The target is a YubB ferredoxin-like domain-containing protein from Alphaproteobacteria.

Target sequence: MPDCASASITIGGRVSPEQFVTLCRLIADEDLRVEDEGDIFSPESRIEGQSLQLFDHQAIGGHFPVLELWCLQNGLSYSRWCAGYSGSWLPHREVFTGNGEVVTYPANENGATVATREILDQHDSLTSLRAWFAAADVQIPPLEITADDTSSADASPRDRADKEESGDGEGEQRSELQKGNAS

Starting minibinder: NNITIKKLLEIMELLSRFPDGPKQLRKVIEIFKKSPGYEEFKRIVREKYKDNPSFQYALKLIDQ

Predicted complex (target, then binder):
């Protein structure tokens, strides 16, 4: 029997429409819920102005491996909590804010961040400890769908008249220009 | 990117312990294939996991 535990993941940030389609497929492949019971995720589960929270009562290792990696690859923020699994791990929260490091914080079975004695000893002031909690409890931004920014109305970098057709992927590259005997 | 490679290695270690791991590992590799760090990731896996029986499927995937 694999070690599984209840877990949740909250995802936020900006995605293109194509990224949102991909995200929805990844979520659907995992049969994730938007509430603790009853409601399976659908694209309409995303609410404008809100982050997206997903649940799994039997998350493998308390993780969402595909979603966590996808968020890292696309610069999306996430906060994952999982319940403890006796003899293997304690409840914890893992946070990624779209860049920088992925950081793990102790939590309880209700999802609240807790400071152990070791954490307390690492901080010289209440201000430092409060900053640590603020990082653990960071608000994940709304999950927003935004078009690629090619809409600078007057932007016309180069004339690629044929981008519309079935043919595609024709980069206007200057690689041939690099054959010159530069010095 | 170093953060993504570190996370991916942790994910591979996790998935190696589960019967459904190969299915998820294929998805994970397909996601990372498009990343600039993929070549370095392949080098790390080949160096550190070359003789690990649990990672032979992952090694086969990165050799595609």
């Amino acid at each position: 029997m694999p070690d599984c535990a209840s877990a949740s993941i909250t995802i936020g940030g900006r995605v293109s429409p194509e990224q949102f389609v991909t995200l929805c497929r990844l979520i659907a492949d995992e049969d994730l819920r938007v509430e603790d019971e009853g409601d399976i995720f659908s694209p309409e589960s995303r609410i404008e102005g809100q982050s997206l929270q997903l649940f799994d009562h039997q998350a493998i290792g308390g993780h969402f491996p595909v979603l966590e990696l996808w968020c890292l690859q696309n610069g999306l923020s996430y906060s994952r909590w999982c319940a403890g699994y006796s003899g293997s791990w304690l409840p914890h929260r893992e946070v990624f804010t779209g860049n920088g490091e992925v950081v793990t914080y102790p939590a309880n079975e209700n999802g609240a961040t807790v400071a152990t004695r070791e954490i307390l000893d690492q901080h010289d002031s209440l201000t430092s400890l409060r900053a640590w909690f603020a990082a653990a409890d960071v608000q994940i931004p709304p999950l927003e769908i935004t078009a690629d920014d090619t809409s600078s109305a007057d932007a016309s970098p180069r004339d690629r008249a044929d981008k519309e057709e079935s043919g595609d992927g024709e980069g206007e590259q200057r690689s041939e220009l690099q054959k010159g005997n530069a010095s | 990117n170093n953060i993504t490679i570190k996370k991916l290695l942790e994910i591979m270690e996790l998935l190696s312990r589960f019967p459904d791991g190969p299915k998820q590992l294929r998805k994970v590799i397909e996601i990372f294939k498009k990343s600039p760090g993929y070549e370095e990731f392949k080098r790390i896996v080949r160096e550190k996991y070359k003789d690990n029986p649990s990672f032979q499927y992952a090694l086969k995937l990165i050799d595609q």

The structures and binding effects here are all computed predictions, so experiments might show something different.

What does L14V+F18L do to the starting design? Predicted affinity decreases, and the start remains the current lead. In the binder's first helix, Val14 meets the target's His63 as leucine did. In the following loop, Leu18 keeps the target's Ile60 but trades Pro2 for Asp3. Both side chains shrink, so they may cover this surface less well.

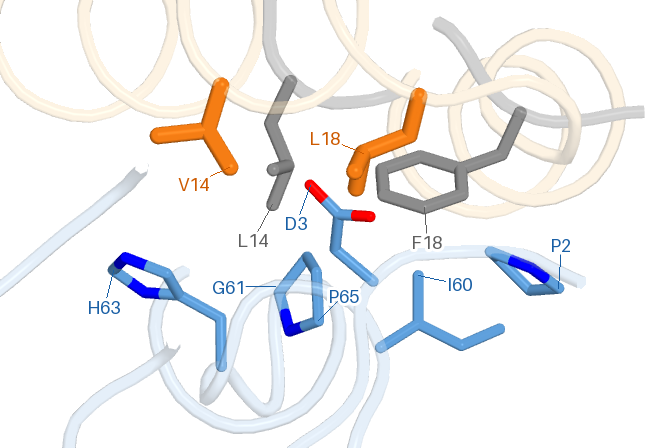
L14V+F18L near the target's Pro2, Asp3, Ile60 and His63, with old side chains gray, new ones orange and target residues blue. The close-ups each come from a single predicted structure, whose polar contacts are dashed; the description keeps to bonds found in a majority of the models.

How does K7E+F32V fare? Predicted binding is far weaker, and the binder cannot be placed reliably. Its first-helix Lys7 had formed salt bridges with the target's Glu68 and Glu94, which would probably repel a glutamate. Shrinking Phe32, which lay against the target's Gln73 from the second helix, may add to the loss.

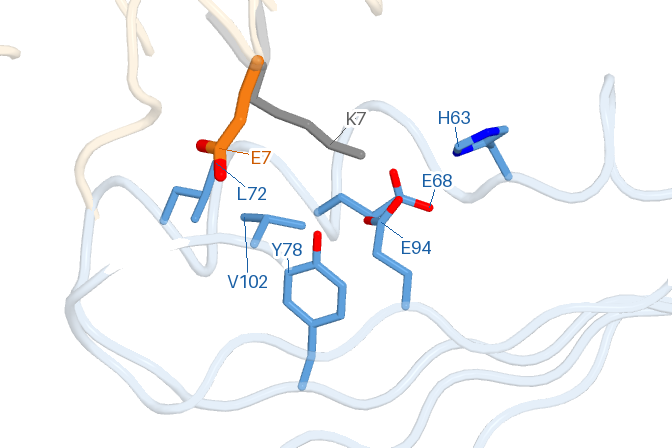
K7E laid onto the earlier pose, beside the target's Glu68, Leu72 and Glu94.

And if the trial is K7Y+I31V? This pair is predicted to impair binding. Tyr7 still touches the target's Glu68 and Leu72, but a hydrogen bond to Glu68 replaces the salt bridges, probably a poor exchange at an acidic site. On the second helix, Val31 only grazes the target's Val66, whereas isoleucine rested against Val66, Leu69 and Trp70.

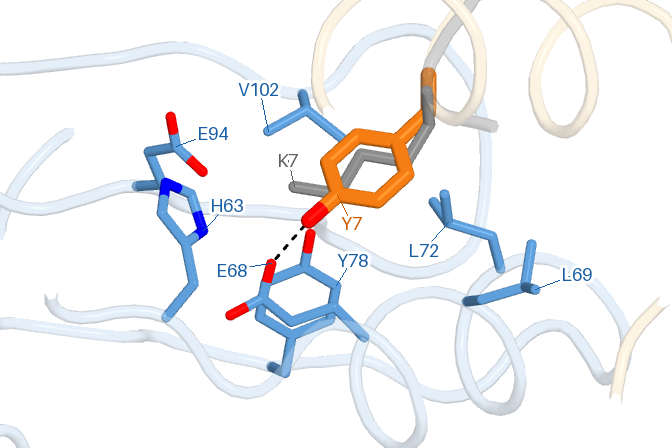
K7Y among the target's Glu68, Leu72 and Glu94.

What follows from I11L+F18Q? Predicted affinity increases, and this design becomes the current lead. Leu11, in the first helix, keeps the target's Pro65 and adds His63. Gln18 preserves phenylalanine's contacts with the target's Pro2 and Ile60 while hydrogen bonding to the backbone of Asp3. An amide can make that bond and a phenyl ring cannot, though either substitution could account for the gain.

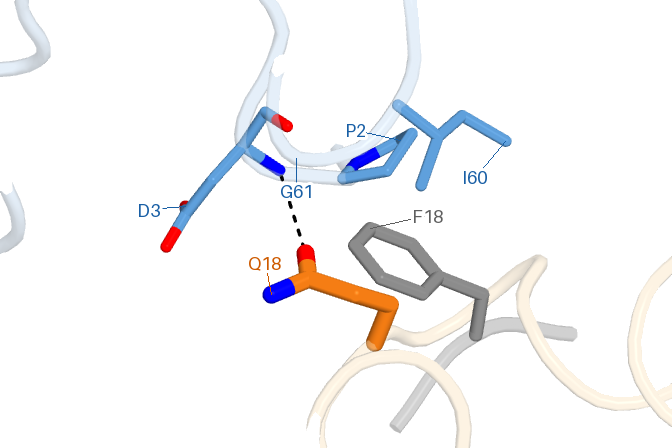
F18Q beside the target's Pro2, Asp3 and Ile60.

How does the new lead respond to Q18Y+F32Y? The variant is expected to be a weaker binder. Tyr18 touches the target's Pro2 and Ile60 but gives up the bond to Asp3, while Tyr32 retains the target's Leu69 and adds Gln73. The missing hydrogen bond is a plausible cause.

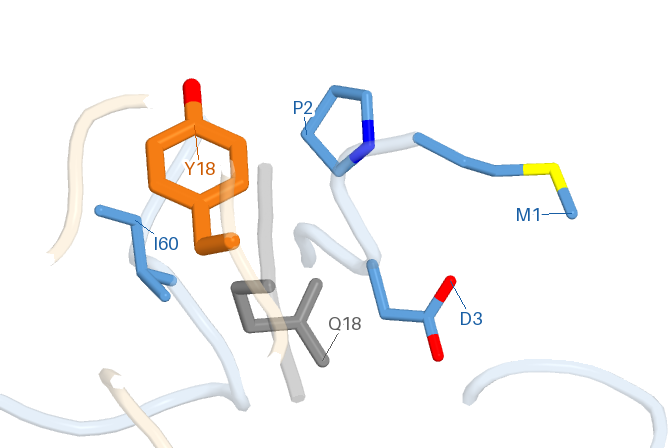
Q18Y with the target's Pro2, Asp3 and Ile60.

What happens with E10A+P19V? Predicted affinity decreases sharply. Ala10 removes a first-helix negative charge near the target's Glu94, which might have seemed helpful, and makes no lasting contact. Val19 only brushes the target's Met1 and Pro2, where proline had rested. The contacts hardly explain so large a drop, although proline's rigidity may have shaped the loop.

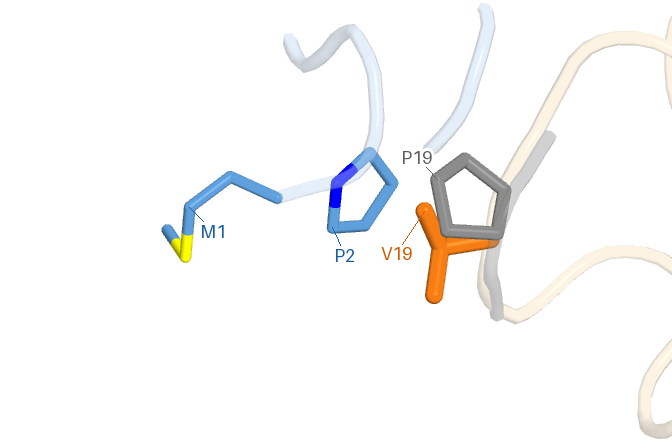
P19V next to the target's Met1 and Pro2.

What is the effect of K7A+F32A? It is predicted to impair binding severely, leaving no dependable model of the complex. Alanine cannot reproduce Lys7's salt bridges and offers little to replace Phe32's contact with the target's Leu69. No negative charge is introduced here, suggesting that simply losing these side chains together is costly.

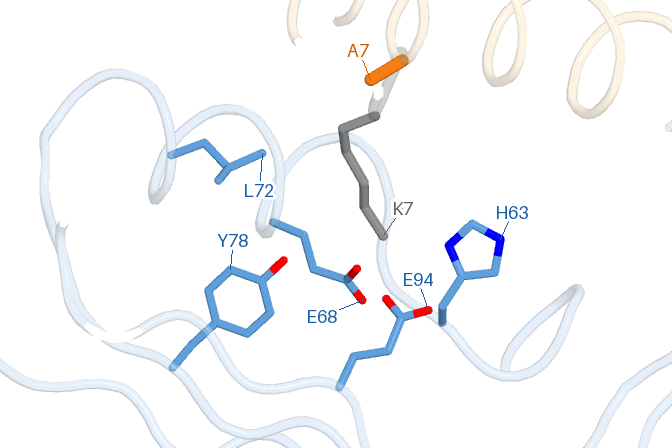
K7A near the target's Glu68, Leu72 and Glu94.

Where does L11Y+I31V take the design? Predicted binding is weaker. Tyr11 keeps the target's His63 and Pro65 and hydrogen bonds to Glu68, but the binder's Lys7 loses its salt bridge to that same glutamate. The new bond may therefore displace a more valuable one. Meanwhile, Val31 exchanges the target's Val66 for Trp70 and a backbone hydrogen bond to Gln73.

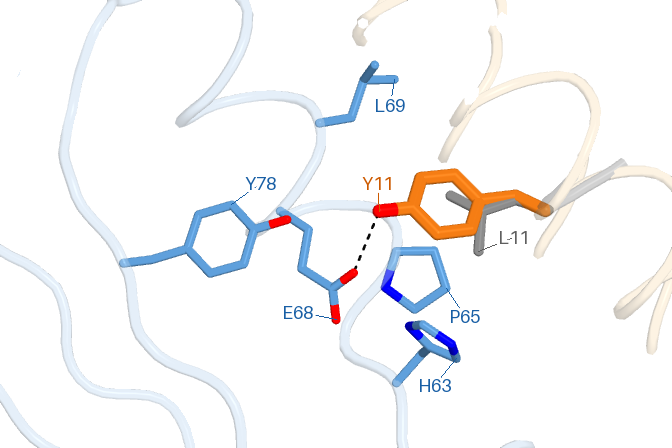
L11Y near the target's His63, Pro65 and Glu68, with the old binder laid onto the new pose.

What about L14M+P19E? The pair is predicted to improve binding and is carried forward. Flexible Met14 reaches the target's Ile60 as well as Gly61 and His63, which leucine already touched. Glu19 replaces proline's packing with a hydrogen bond to the backbone of the target's Met1. Proline is thus dispensable here, perhaps when its replacement supplies a polar anchor.

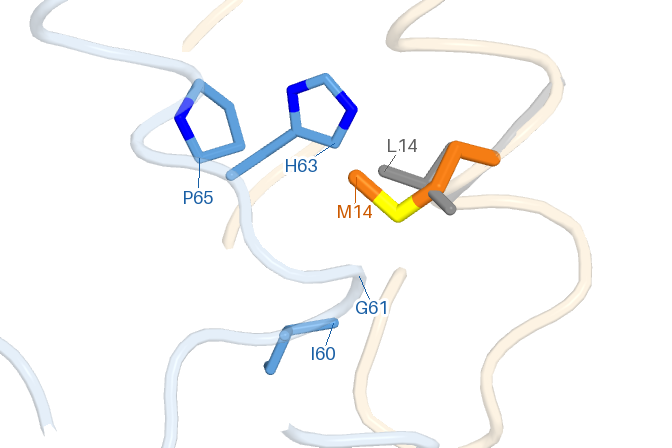
L14M alongside the target's Ile60, Gly61 and His63.

How does L15Y+K27S compare with the current lead? It is expected to be a much weaker binder. On the first helix, Tyr15 keeps leucine's contact with the target's Pro65 and bonds to the backbone of Ile60, but the binder shifts, and its Met14 and Gln18 lose Ile60. On the second helix, Ser27 forfeits lysine's salt bridge to the target's Glu30 and scarcely reaches Val66. Both crowding and lost charge could contribute.

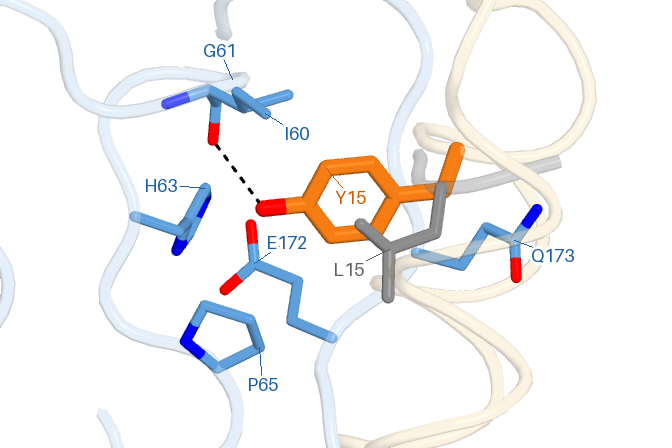
L15Y with the target's Ile60, His63 and Pro65.

What comes of M12I+D20G? Predicted binding is stronger, making this the current lead. Position 12, in the first helix, has no persistent target contact before or after, and Gly20 loses aspartate's contact with the target's Pro2, which the binder's Glu19 now touches. The contacts do not explain the gain, though glycine might let the loop settle more comfortably. Met14 also loses the target's Ile60 and Gly61, so its extra reach appears unnecessary.

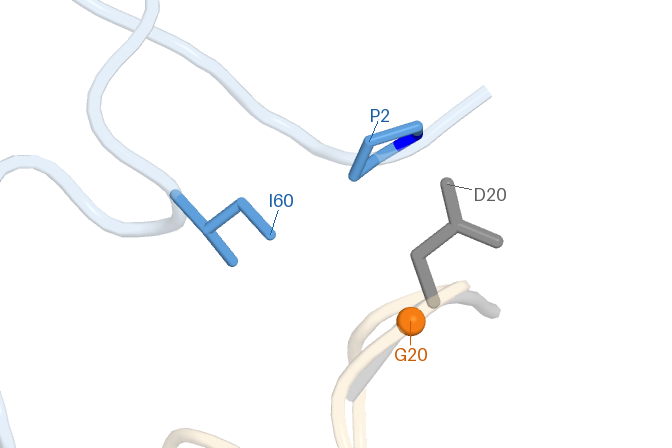
D20G near the target's Pro2 and Ile60.

What does E13L+I31V bring? Predicted affinity is about the same, so the current lead stays. Neither side chain at first-helix position 13 steadily engages the target. Val31 lies against the target's Leu69 and Trp70 instead of Leu26 and Val66, perhaps swapping one hydrophobic contact area for a comparable one.

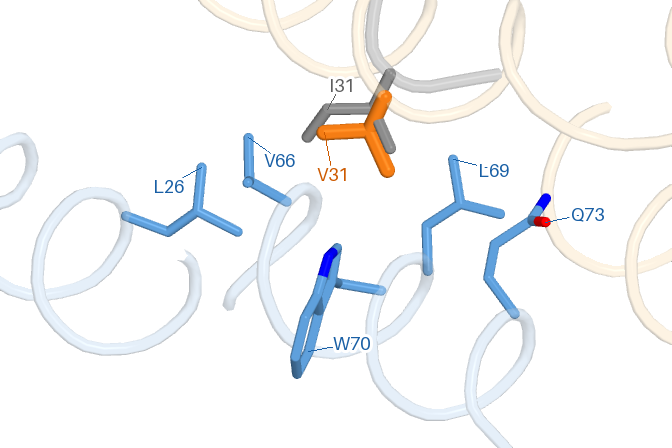
I31V among the target's Leu26, Val66, Leu69 and Trp70.

How does N1M+V28I turn out? Predicted binding is essentially unchanged. The binder's first residue stays clear of the interface, and second-helix Ile28 meets the target's Pro65, Val66 and Leu69 just as valine does. The extra carbon seems to fit without adding anything.

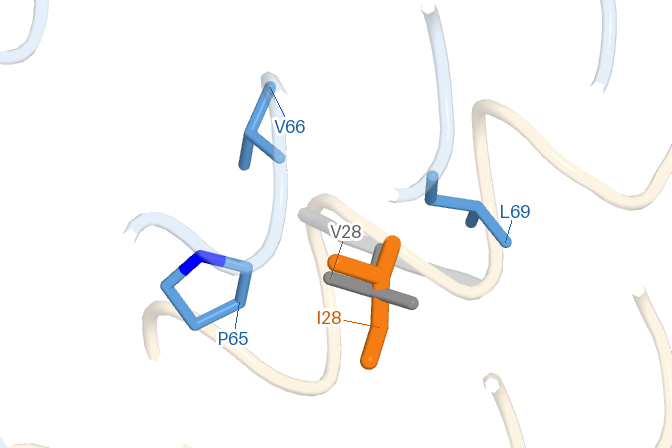
V28I against the target's Pro65, Val66 and Leu69.

And what of T4V+V28I? This variant is expected to bind about as well as the current lead. First-helix Val4 sits more firmly against the target's Leu72 and Gln73 than threonine did, and Ile28 keeps valine's partners. However, the binder's Phe32 loses the target's Leu69, so small effects may cancel.

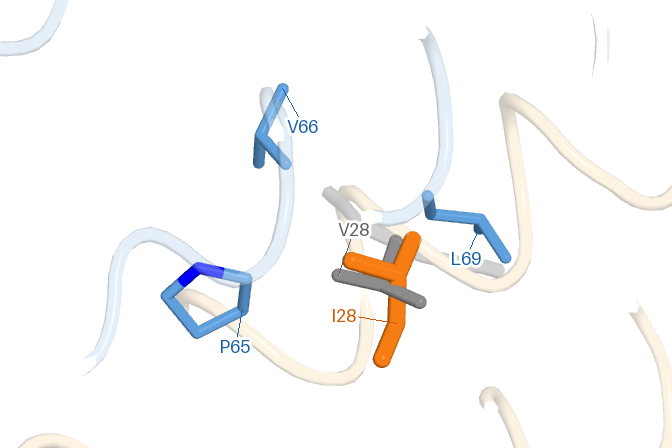
V28I beside the target's Pro65, Val66 and Leu69.

What results from I31V+N52D? There is little change in predicted affinity. Val31 keeps the backbone hydrogen bond to the target's Gln73 and moves from Leu26 and Val66 to Trp70. The binder's loop position 52 makes no sustained contact in either form. Valine again seems tolerated at 31, hinting that its partner substitutions mattered more in the earlier losses.

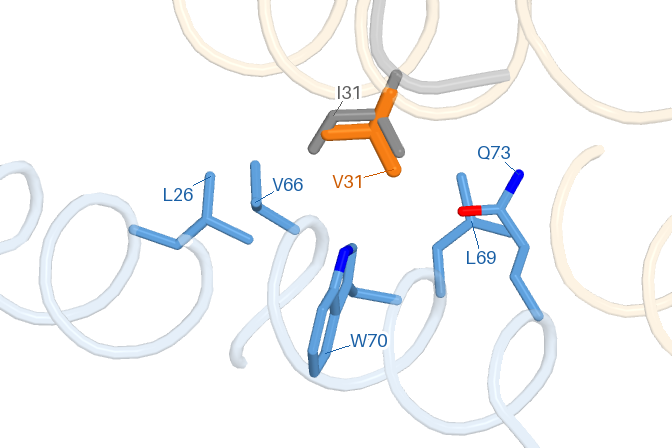
I31V with the target's Leu26, Val66, Trp70 and Gln73.

How does the design respond to I31G+F32W? Predicted affinity decreases greatly. Gly31 has no side chain to cover the target's Leu26 and Val66, and Trp32 touches Gln73 in place of Leu69. Lost hydrophobic packing is a likely cause, and glycine may also loosen the second helix, but the two substitutions cannot be separated.

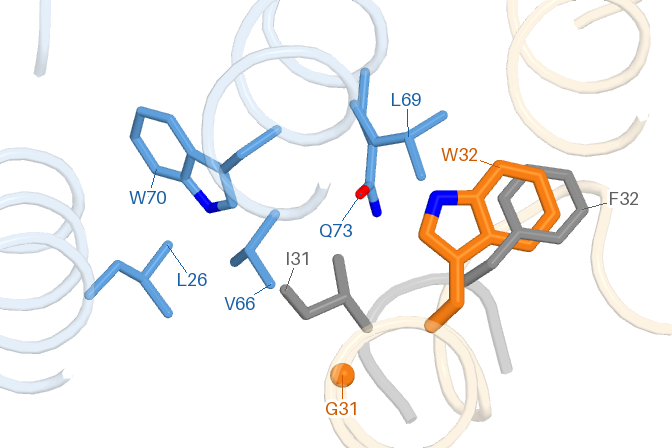
I31G+F32W near the target's Leu26, Val66, Leu69 and Gln73.

The best design overall carries I11L+M12I+L14M+F18Q+P19E+D20G. It is expected to be a far stronger binder than the start, and its interface is modelled with confidence.

Final sequence: NNITIKKLLELIEMLSRQEGGPKQLRKVIEIFKKSPGYEEFKRIVREKYKDNPSFQYALKLIDQ

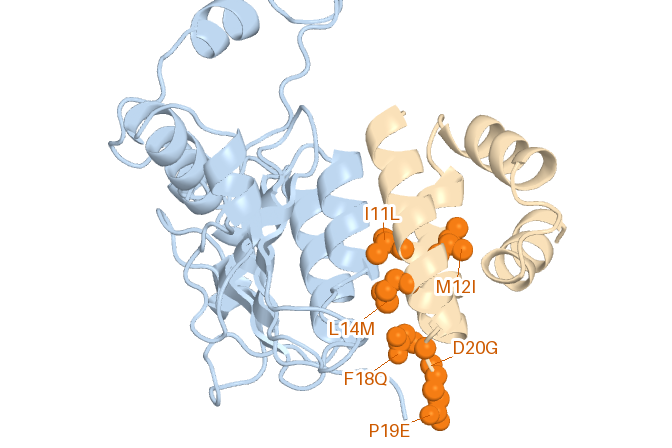
The whole final complex, with the target pale blue, the binder pale orange and side chains that differ from the start as orange spheres.

The predictions favor a binder with a hydrophobic center flanked by positive charges. Its Leu8, Leu11, Leu15, Val28, Ile31 and Phe32 cover the target's Leu26, Pro65, Val66 and Leu69, while its Met14 meets His63. The binder's Lys7 pairs with the target's Glu68 and Glu94, and its Lys27 with Glu30. In the binder's loop, the favored designs have polar Gln18 and Glu19, which hydrogen bond to the backbone at the target's N-terminus.

Modest aliphatic swaps at binder positions 28 and 31 appear tolerated in the best design. The predictions disfavor designs that remove either of those lysines, put tyrosine at 11, 15 or 18 or valine at 19, or strip the hydrophobic side chain from 31 or 32. Because the substitutions come in pairs, each of these single-position preferences remains an inference.